# Nanobody design against acyl-coenzyme A thioesterase 13

The target is acyl-coenzyme A thioesterase 13 from Bruchini.

Target sequence: MTLTVNHLMNTLKNSHKFDRVMKDIVLKVLKEGKCVAEMKVGEEHTNPIGGLHGGCSATLVDNISSYALLSHGKGAVASVSVDMHMTYIKGAKVGDTLKIEGRTMKVEKMLAFLEDEITNIETGHLLFKGSRTFFLSKL

Starting nanobody (both chains are numbered sequentially): DVQLQASGGGSVQAGGSLRLSCVASQNIVETAIMGWYRQVPGSQRERVALIYHIVNIYAGSVEGRFTISRDNAKNSIYLQMNNLKPEDSAVYYCRADFGGSYWGQGTQVTVSS

Here is the predicted structure of the unmutated complex.
């Protein structure tokens, strides 16, 4: 099956809303409950001391896990995020390239469970972990 | 309460094109999970295409032939259906997921051999 990804890059670059923090993402995989994206860290993604802002990494997990679930073959559609948990392991700096991977771990009748990782592509280091639980809409 | 108005169905010969439109009663198209579903009599309603934020997802049977899009200013989504086949004949429904799930009325698509 051919991967079908629609990159609305100009939409994000022109956004005046919080999703602009993702303007430089490139989606690589969106299939069978999995989403993989890459993003180079720019100055606009950093906190005042020059490290990748924790809110930016949380936003990446938030969106990538949502896309991962949408790609699941059972037609699961999230209605409400129940929780999101972030573990901040290691920082990133301007020029680093992030790999963000979200995976659907289990889909039940009313709930879906997802896990996410953010790694530095060049070093292979794990930077952040995320987990999420979604309440599902019925078809 | 969100109301969805679907239109653009009709009859065409195989190989033809149609464009479906769906207008939402509230300004939700930019933020909701929006999509098109279809149903033939005696079958379950099946997902055809979704659009959410920066991603579009298609059923394998329509990939490369159908394109979902949105126009936030008109609070609308569209389904451009090219190279239509008789098996695409169905009632097409617009759906929005925005806190709750909302369905439009169906619009009939009929593709003749």
């Amino acid at each position: 099956m051919t991967l079908t990804v629609n990159h609305l890059m100009n939409t994000l670059k022109n956004s005046h809303k919080f999703d602009r923090v993702m303007k430089d993402i490139v989606l690589k995989v969106l299939k069978e409950g999995k989403c993989v994206a890459e993003m180079k860290v720019g100055e606009e993604h950093t906190n005042p001391i020059g490290g990748l802002h924790g809110g930016c990494s949380a936003t990446l997990v938030d969106n990538i896990s949502s896309y991962a679930l949408l790609s699941h073959g059972k037609g699961a559609v999230a209605s409400v995020s129940v929780d999101m948990h972030m573990t901040y392991i290691k920082g990133a700096k301007v020029g680093d390239t992030l790999k963000i991977e979200g995976r659907t771990m289990k889909v039940e009748k009313m709930l879906a469970f997802l896990e996410d990782e953010i790694t530095n592509i060049e070093t292979g280091h794990l930077l952040f972990k995320g987990s999420r639980t979604f309440f599902l809409s019925k078809l | 309460d969100v109301q969805l108005q679907a239109s653009g169905g009709g009859s065409v010969q195989a190989g033809g094109s149609l464009r479906l439109s769906c207008v939402a009663s509230q300004n939700i198209v930019e933020t909701a999970i929006m999509g098109w579903y279809r149903q033939v009599p005696g079958s379950q309603r099946e997902r055809v295409a979704l659009i959410y934020h920066i991603v579009n997802i298609y059923a394998g049977s329509v990939e490369g032939r159908f394109t979902i899009s949105r126009d936030n200013a008109k609070n609308s989504i569209y389904l451009q259906m090219n190279n239509l086949k008789p098996e695409d004949s169905a009632v097409y429904y617009c759906r929005a997921d925005f806190g709750g799930s909302y369905w439009g009325q169906g619009t009939q698509v009929t593709v003749s051999s």

Every structure and effect on binding described here is a computed prediction, presumably a reasonable guess, and none has been measured.

## Step 1: Y52F and N56M

In the binder's CDR2, Y52 rests against target helix residues Y67 and L70, while N56 hydrogen-bonds to target N6. The changes are predicted to be harmless, with no real gain, so the starting design remains the current lead.

F52 keeps both contacts, suggesting that the ring matters more than its hydroxyl. M56 trades the hydrogen bond for contact with target T4 and L8.

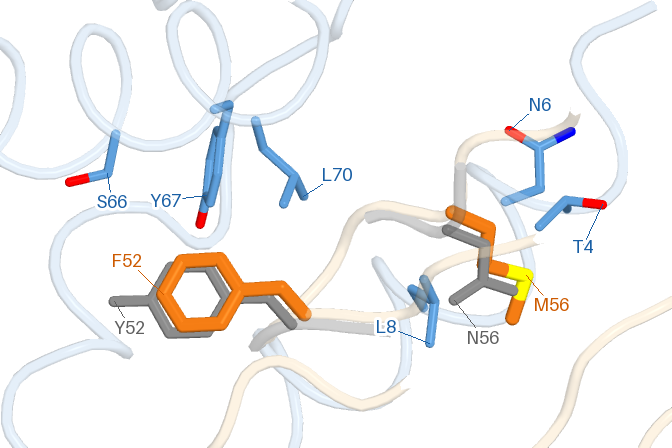
N56M and Y52F near target N6, L8, Y67 and L70, with old side chains in gray, new ones in orange and target residues in blue. The close-ups each come from a single predicted structure, whose polar contacts are dashed; the text counts only contacts that most of the models share.

## Step 2: Y52S and Y58S

Y52 covers target Y67 and L70, whereas Y58, also in CDR2, only grazes target T4. With serine at both positions, the modelled interaction gets much weaker.

The variant has no reliable placement on the target. Losing the ring at 52 plausibly leaves a hydrophobic patch uncovered, though Y58S may contribute.

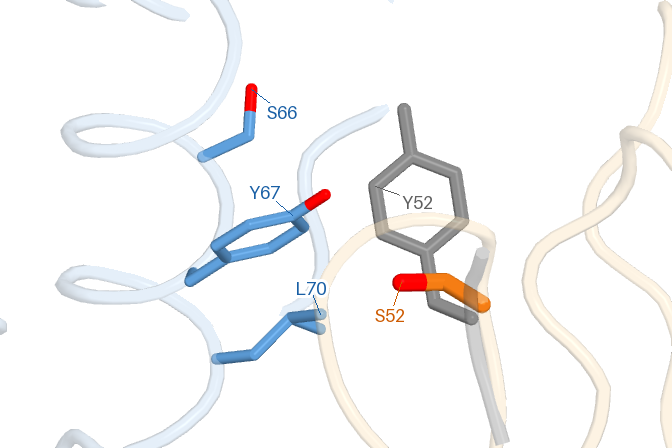
Y52S near target S66, Y67 and L70, with the variant overlaid on the earlier design's pose.

## Step 3: I54Y and R95Y

CDR2's I54 nestles among target L8, L12, L27 and Y67. In CDR3, R95 hydrogen-bonds to the backbone of target K138 and touches L139. The pair is predicted to impair binding severely.

No dependable complex emerges. Tyrosine may be too large for the pocket around 54, or a poor substitute for arginine's flexible hydrogen-bond donor.

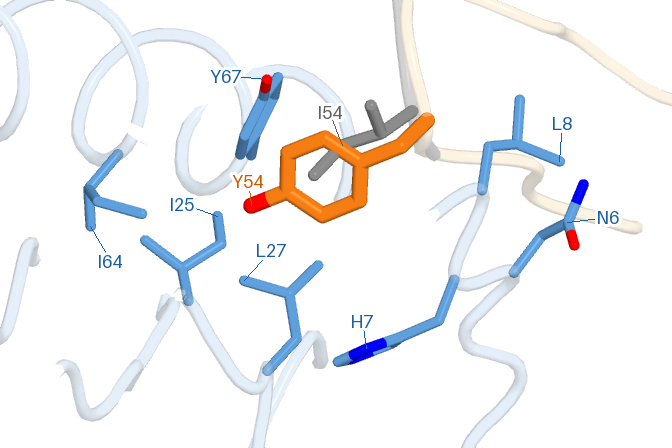
I54Y among target L8, L27 and Y67, with the variant overlaid on the earlier design's pose.

## Step 4: L50W and Y58N

Both CDR2 residues make only glancing contact, L50 with target L70 and Y58 with target T4. Replacing them is computed to be highly unfavorable.

The binder's position becomes uncertain, and the loss of such light contacts hardly explains why. Tryptophan may crowd the space beside target L70.

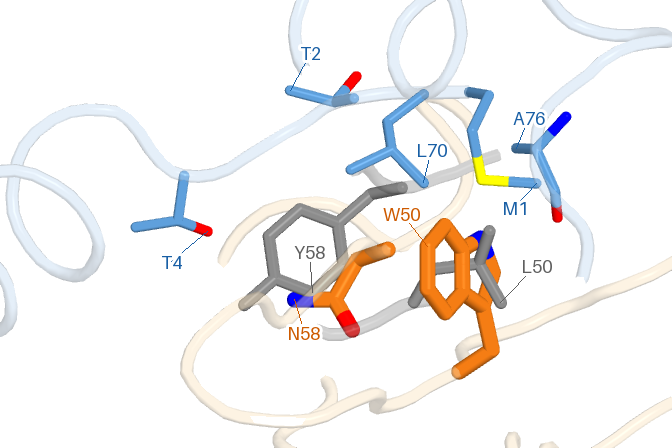
L50W and Y58N with target T2, T4 and L70.

## Step 5: N56H and R95L

N56 hydrogen-bonds to target N6, and R95 reaches the target's C-terminal K138 and L139. These changes are predicted to be very harmful.

The model cannot place the variant with confidence. Leucine cannot make arginine's side-chain hydrogen bond, but step 1 loses both that bond and the one to target N6 at no cost, so those losses alone seem insufficient.

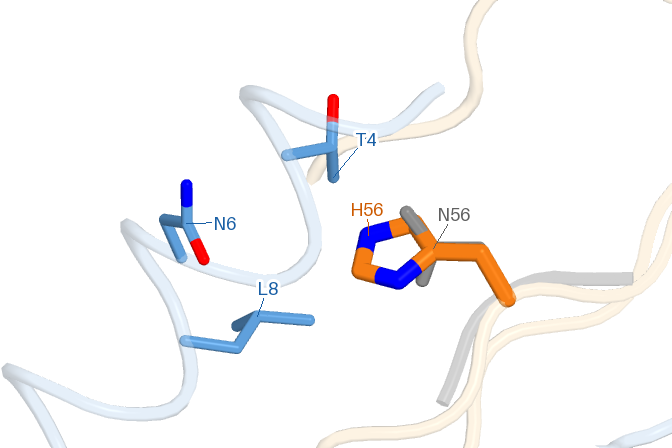
N56H beside target T4, N6 and L8.

## Step 6: I57L and Y58L

CDR2's I57 sits between target strand residue L30 and helix residues L70 and S71, while Y58 skims target T4. The two leucines are predicted to improve binding, and this variant becomes the current lead.

L57 keeps those partners and adds target M1, which framework residue R47 now touches too. L58 brushes target M1 and T2. A closer fit to the target's N-terminus may explain the gain, though neither change is tested alone.

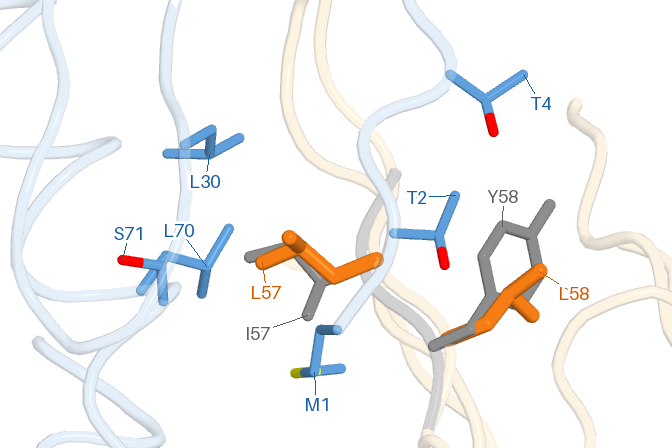
I57L and Y58L with target M1, T2, L30, L70 and S71.

## Step 7: V55Y and D97V

CDR2's V55 contacts target L3, L30 and Y67, and CDR3's D97 lies against target loop residue V77. The modelled interaction weakens sharply.

No trustworthy pose is found. Tyrosine may overfill the space at 55, and valine removes a polar group that can reach target S137.

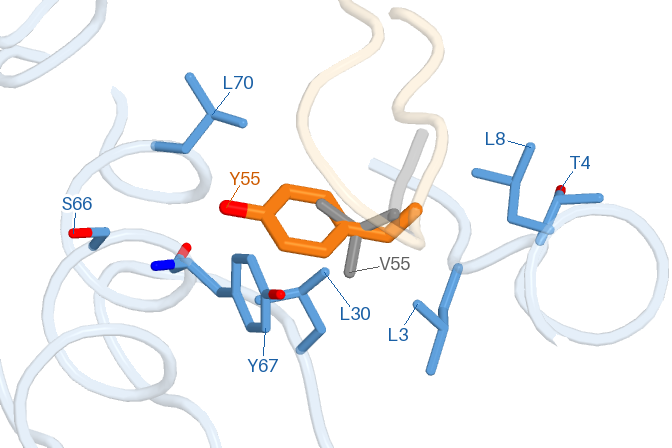
V55Y near target L3, L30 and Y67, with the variant overlaid on the earlier design's pose.

## Step 8: L50V and V55I

In the current lead, L50 leans on target L70, and V55 meets target L3, L30 and Y67. This pair is computed to be favorable and is carried forward as the current lead, together with L57 and L58.

V50 still touches target L70, while I55 keeps L30 and Y67 but loses L3. The contacts do not explain the gain, although shifting a little hydrophobic bulk from 50 to 55 may improve the fit.

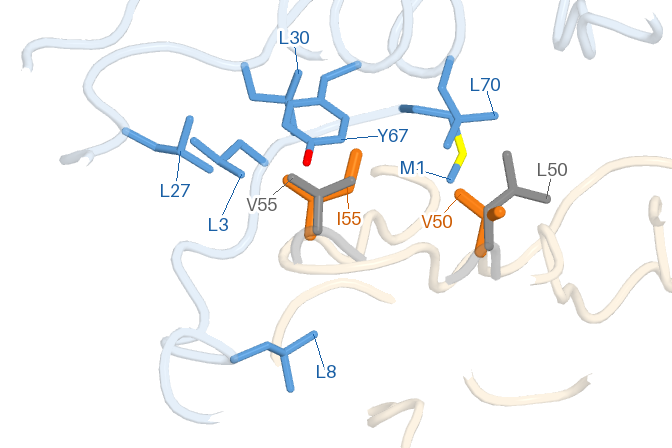
V55I and L50V with target L3, L30, Y67 and L70.

## Step 9: I51E and D97W

I51 in CDR2 contacts target L8, while D97 touches target V77 and hydrogen-bonds to S137. The changes are predicted to impair binding greatly.

The arrangement of the complex is left unresolved. Glutamate brings charge next to a leucine, and tryptophan replaces a small hydrogen-bond acceptor with a bulky ring. Either could be costly.

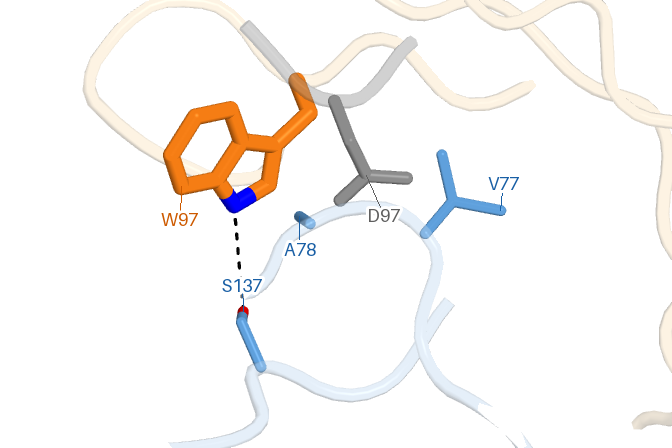
D97W beside target V77, A78 and S137.

## Step 10: Y52R and N56S

Y52 spans target Y67 and L70, and N56 now only brushes target L3, T4 and L8. A large loss of binding is predicted.

R52 retains target L70 but loses Y67. S56 gains hydrogen bonds with target T4, including one between backbones. These apparently cannot offset exchanging an aromatic ring for a charged group on a hydrophobic surface.

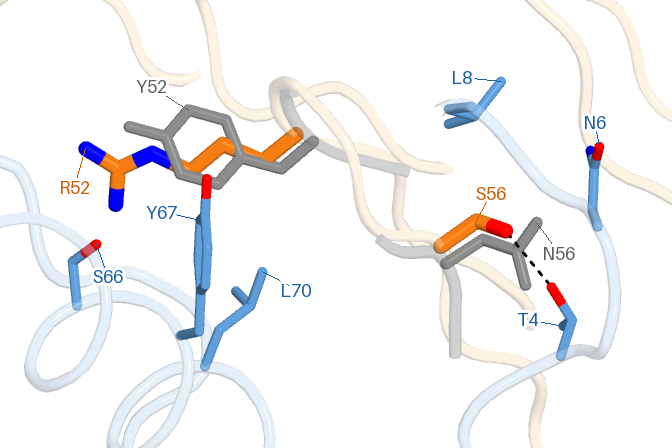
N56S and Y52R with target T4, Y67 and L70.

## Step 11: L57N and L58I

L57 contacts target M1, L30, L70 and S71, and L58 forms a backbone-to-backbone hydrogen bond with target T2. The variant is computed to be strongly unfavorable.

Its docking is unreliable. Polar asparagine probably suits the largely hydrophobic site at 57 poorly, and isoleucine's branch near the backbone could disturb the pairing at 58.

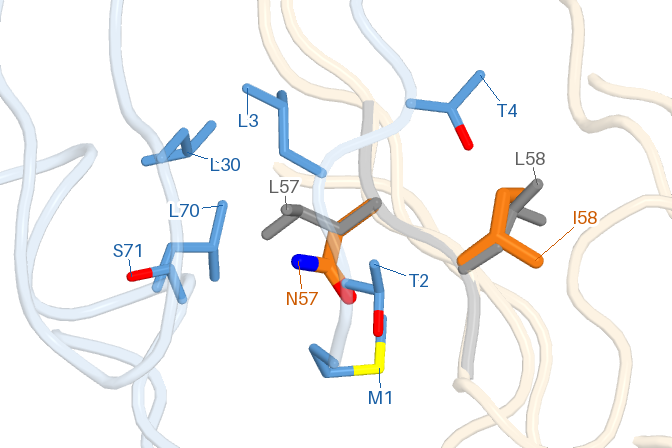
L57N and L58I near target M1, T2, L30 and L70, with the variant overlaid on the earlier design's pose.

## Step 12: I51L and I54M

I51 touches target L8, while I54 is surrounded by target L8, M9, L12, L27 and Y67. Although both changes are conservative, the modelled interaction gets far weaker.

L51 makes no consistent target contact, M54 loses target M9 and L27, and binder V50 parts from target L70. Flexible, unbranched methionine may fill the pocket less well than isoleucine.

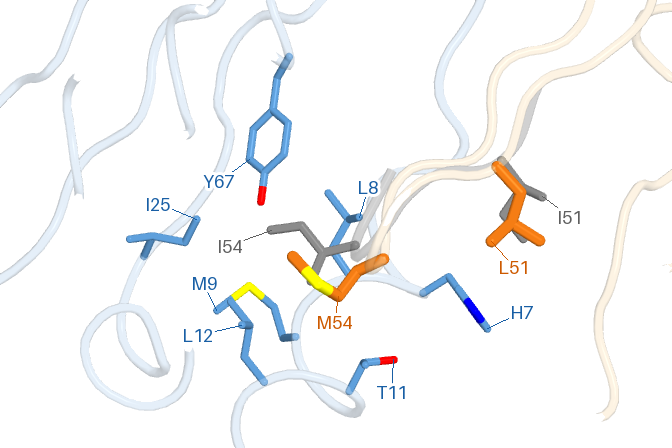
I54M and I51L with target L8, M9, L12 and Y67.

## Step 13: I55V and D97I

I55 rests on target L30 and Y67, and D97 engages target V77 and S137. Together, the changes are predicted to be very harmful.

V55 keeps both partners, but I97 touches target A78 instead of V77 and S137. Binder I33 also loses target V77, and binder S101 loses its hydrogen bond to target S137. Since valine at 55 serves in earlier leads, D97I is the likelier cause.

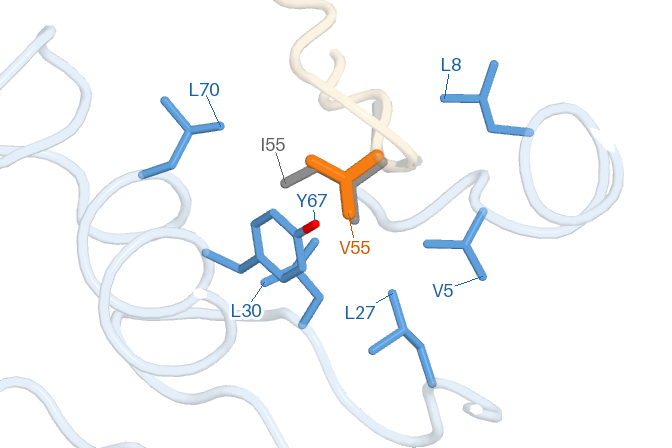
I55V beside target L30, Y67 and L70.

## Step 14: Y52R and L57I

Y52 lies against target Y67 and L70, and L57 against target M1, L30, L70 and S71. This combination is predicted to impair binding substantially.

I57 preserves its contacts, whereas R52 again loses target Y67. Binder I33 separates from target L70 and V77, though I55 gains L70. Both arginine variants fare badly and the starting design accommodates I57, which points toward Y52R.

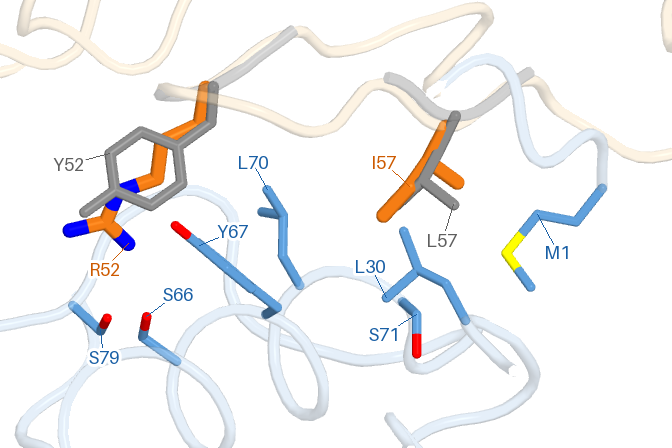
L57I and Y52R with target L30, Y67, L70 and S71.

## Step 15: I54L and L57W

I54 occupies the pocket lined by target L8, M9, L12, L27 and Y67, while L57 bridges target M1, L30, L70 and S71. The changes are computed to be highly unfavorable.

No convincing bound structure results. Tryptophan may be too bulky at 57, or leucine's different branching may fit poorly at 54.

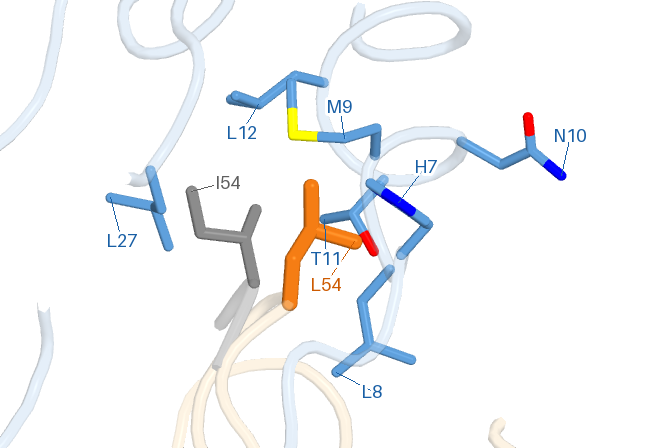
I54L among target L8, M9, L12 and L27, with the variant overlaid on the earlier design's pose.

## Step 16: I33V and A59P

CDR1's I33 contacts target L70 and V77, and CDR2's A59 just reaches target M1. The modelled interaction becomes much weaker.

Where the variant sits is unclear. Valine shortens a hydrophobic contact, while proline could distort the backbone next to L58's hydrogen bond with target T2.

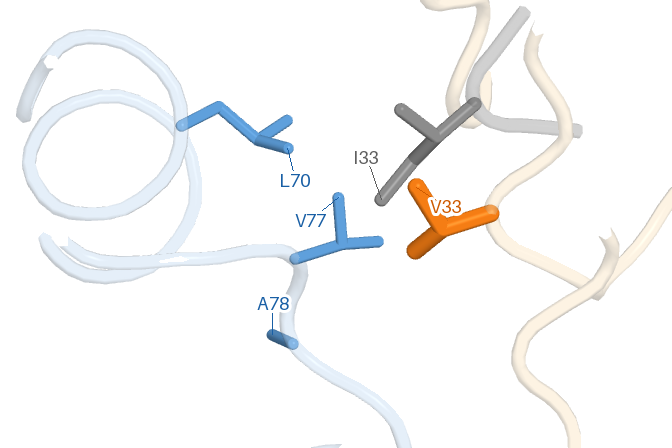
I33V beside target L70, V77 and A78.

## Step 17: I51L and S101H

I51 touches target L8, and CDR3's S101 hydrogen-bonds to target S137. Predicted binding is essentially unchanged, so the current lead stays.

L51 keeps target L8 this time, and H101 exchanges the hydrogen bond for contact with target K138. Leucine thus seems tolerable at 51, making I54M the likelier source of the loss in step 12.

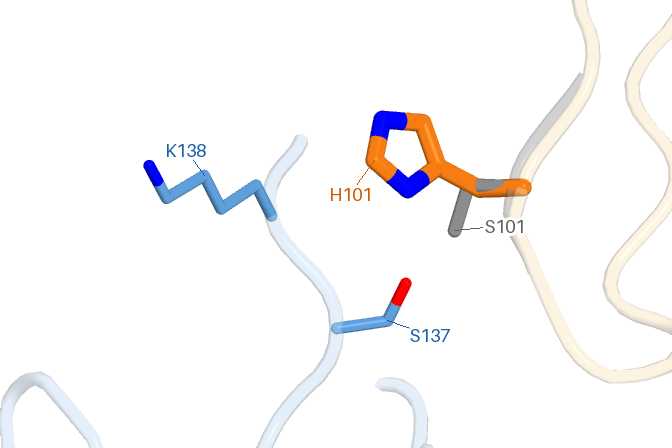
S101H beside target S137 and K138.

## The resulting design

The best design is that of step 8, carrying L50V, V55I, I57L and Y58L. It is predicted to bind far better than the start, with moderate confidence in the modelled interface.

Final sequence: DVQLQASGGGSVQAGGSLRLSCVASQNIVETAIMGWYRQVPGSQRERVAVIYHIINLLAGSVEGRFTISRDNAKNSIYLQMNNLKPEDSAVYYCRADFGGSYWGQGTQVTVSS

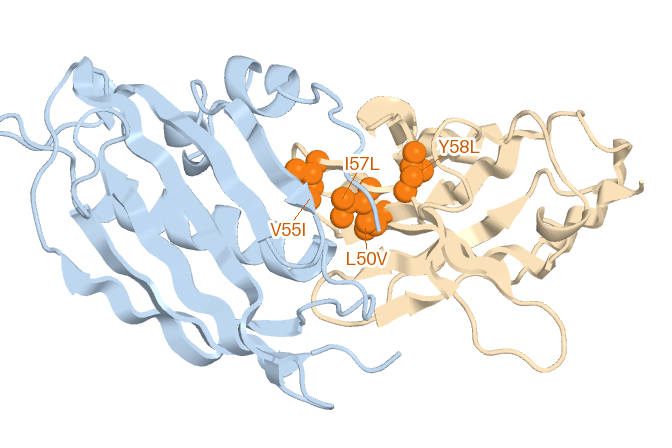
The whole final complex, with the target in pale blue, the binder in pale orange and side chains that differ from the start as orange spheres.

## What this target wants from a binder

The predictions favor a closely fitted, hydrophobic CDR2 around target Y67 and L70. Binder position 52 suits an aromatic ring, either tyrosine or phenylalanine. Position 54 does best with isoleucine, in the pocket formed by target L8, M9, L12, L27 and Y67. Modest aliphatic side chains complete the surface: V50, isoleucine or leucine at 51, I55, L57 and CDR1's I33.

Polar contacts border this core in the model. Binder H53 hydrogen-bonds to target D19 and Y67, R47 and R95 to the backbones of target L70 and K138, and L58 through its backbone to target T2. Aspartate at 97, facing target V77 and S137, is favored over every hydrophobic replacement tried. Positions 56 and 101 appear to allow some variation.

The predictions argue against large aromatics at 50, 54, 55 and 57, against charged or small polar side chains at 51, 52 and 57, and against replacing R95 with leucine or tyrosine. Because all changes come in pairs, these preferences for individual positions remain inferences.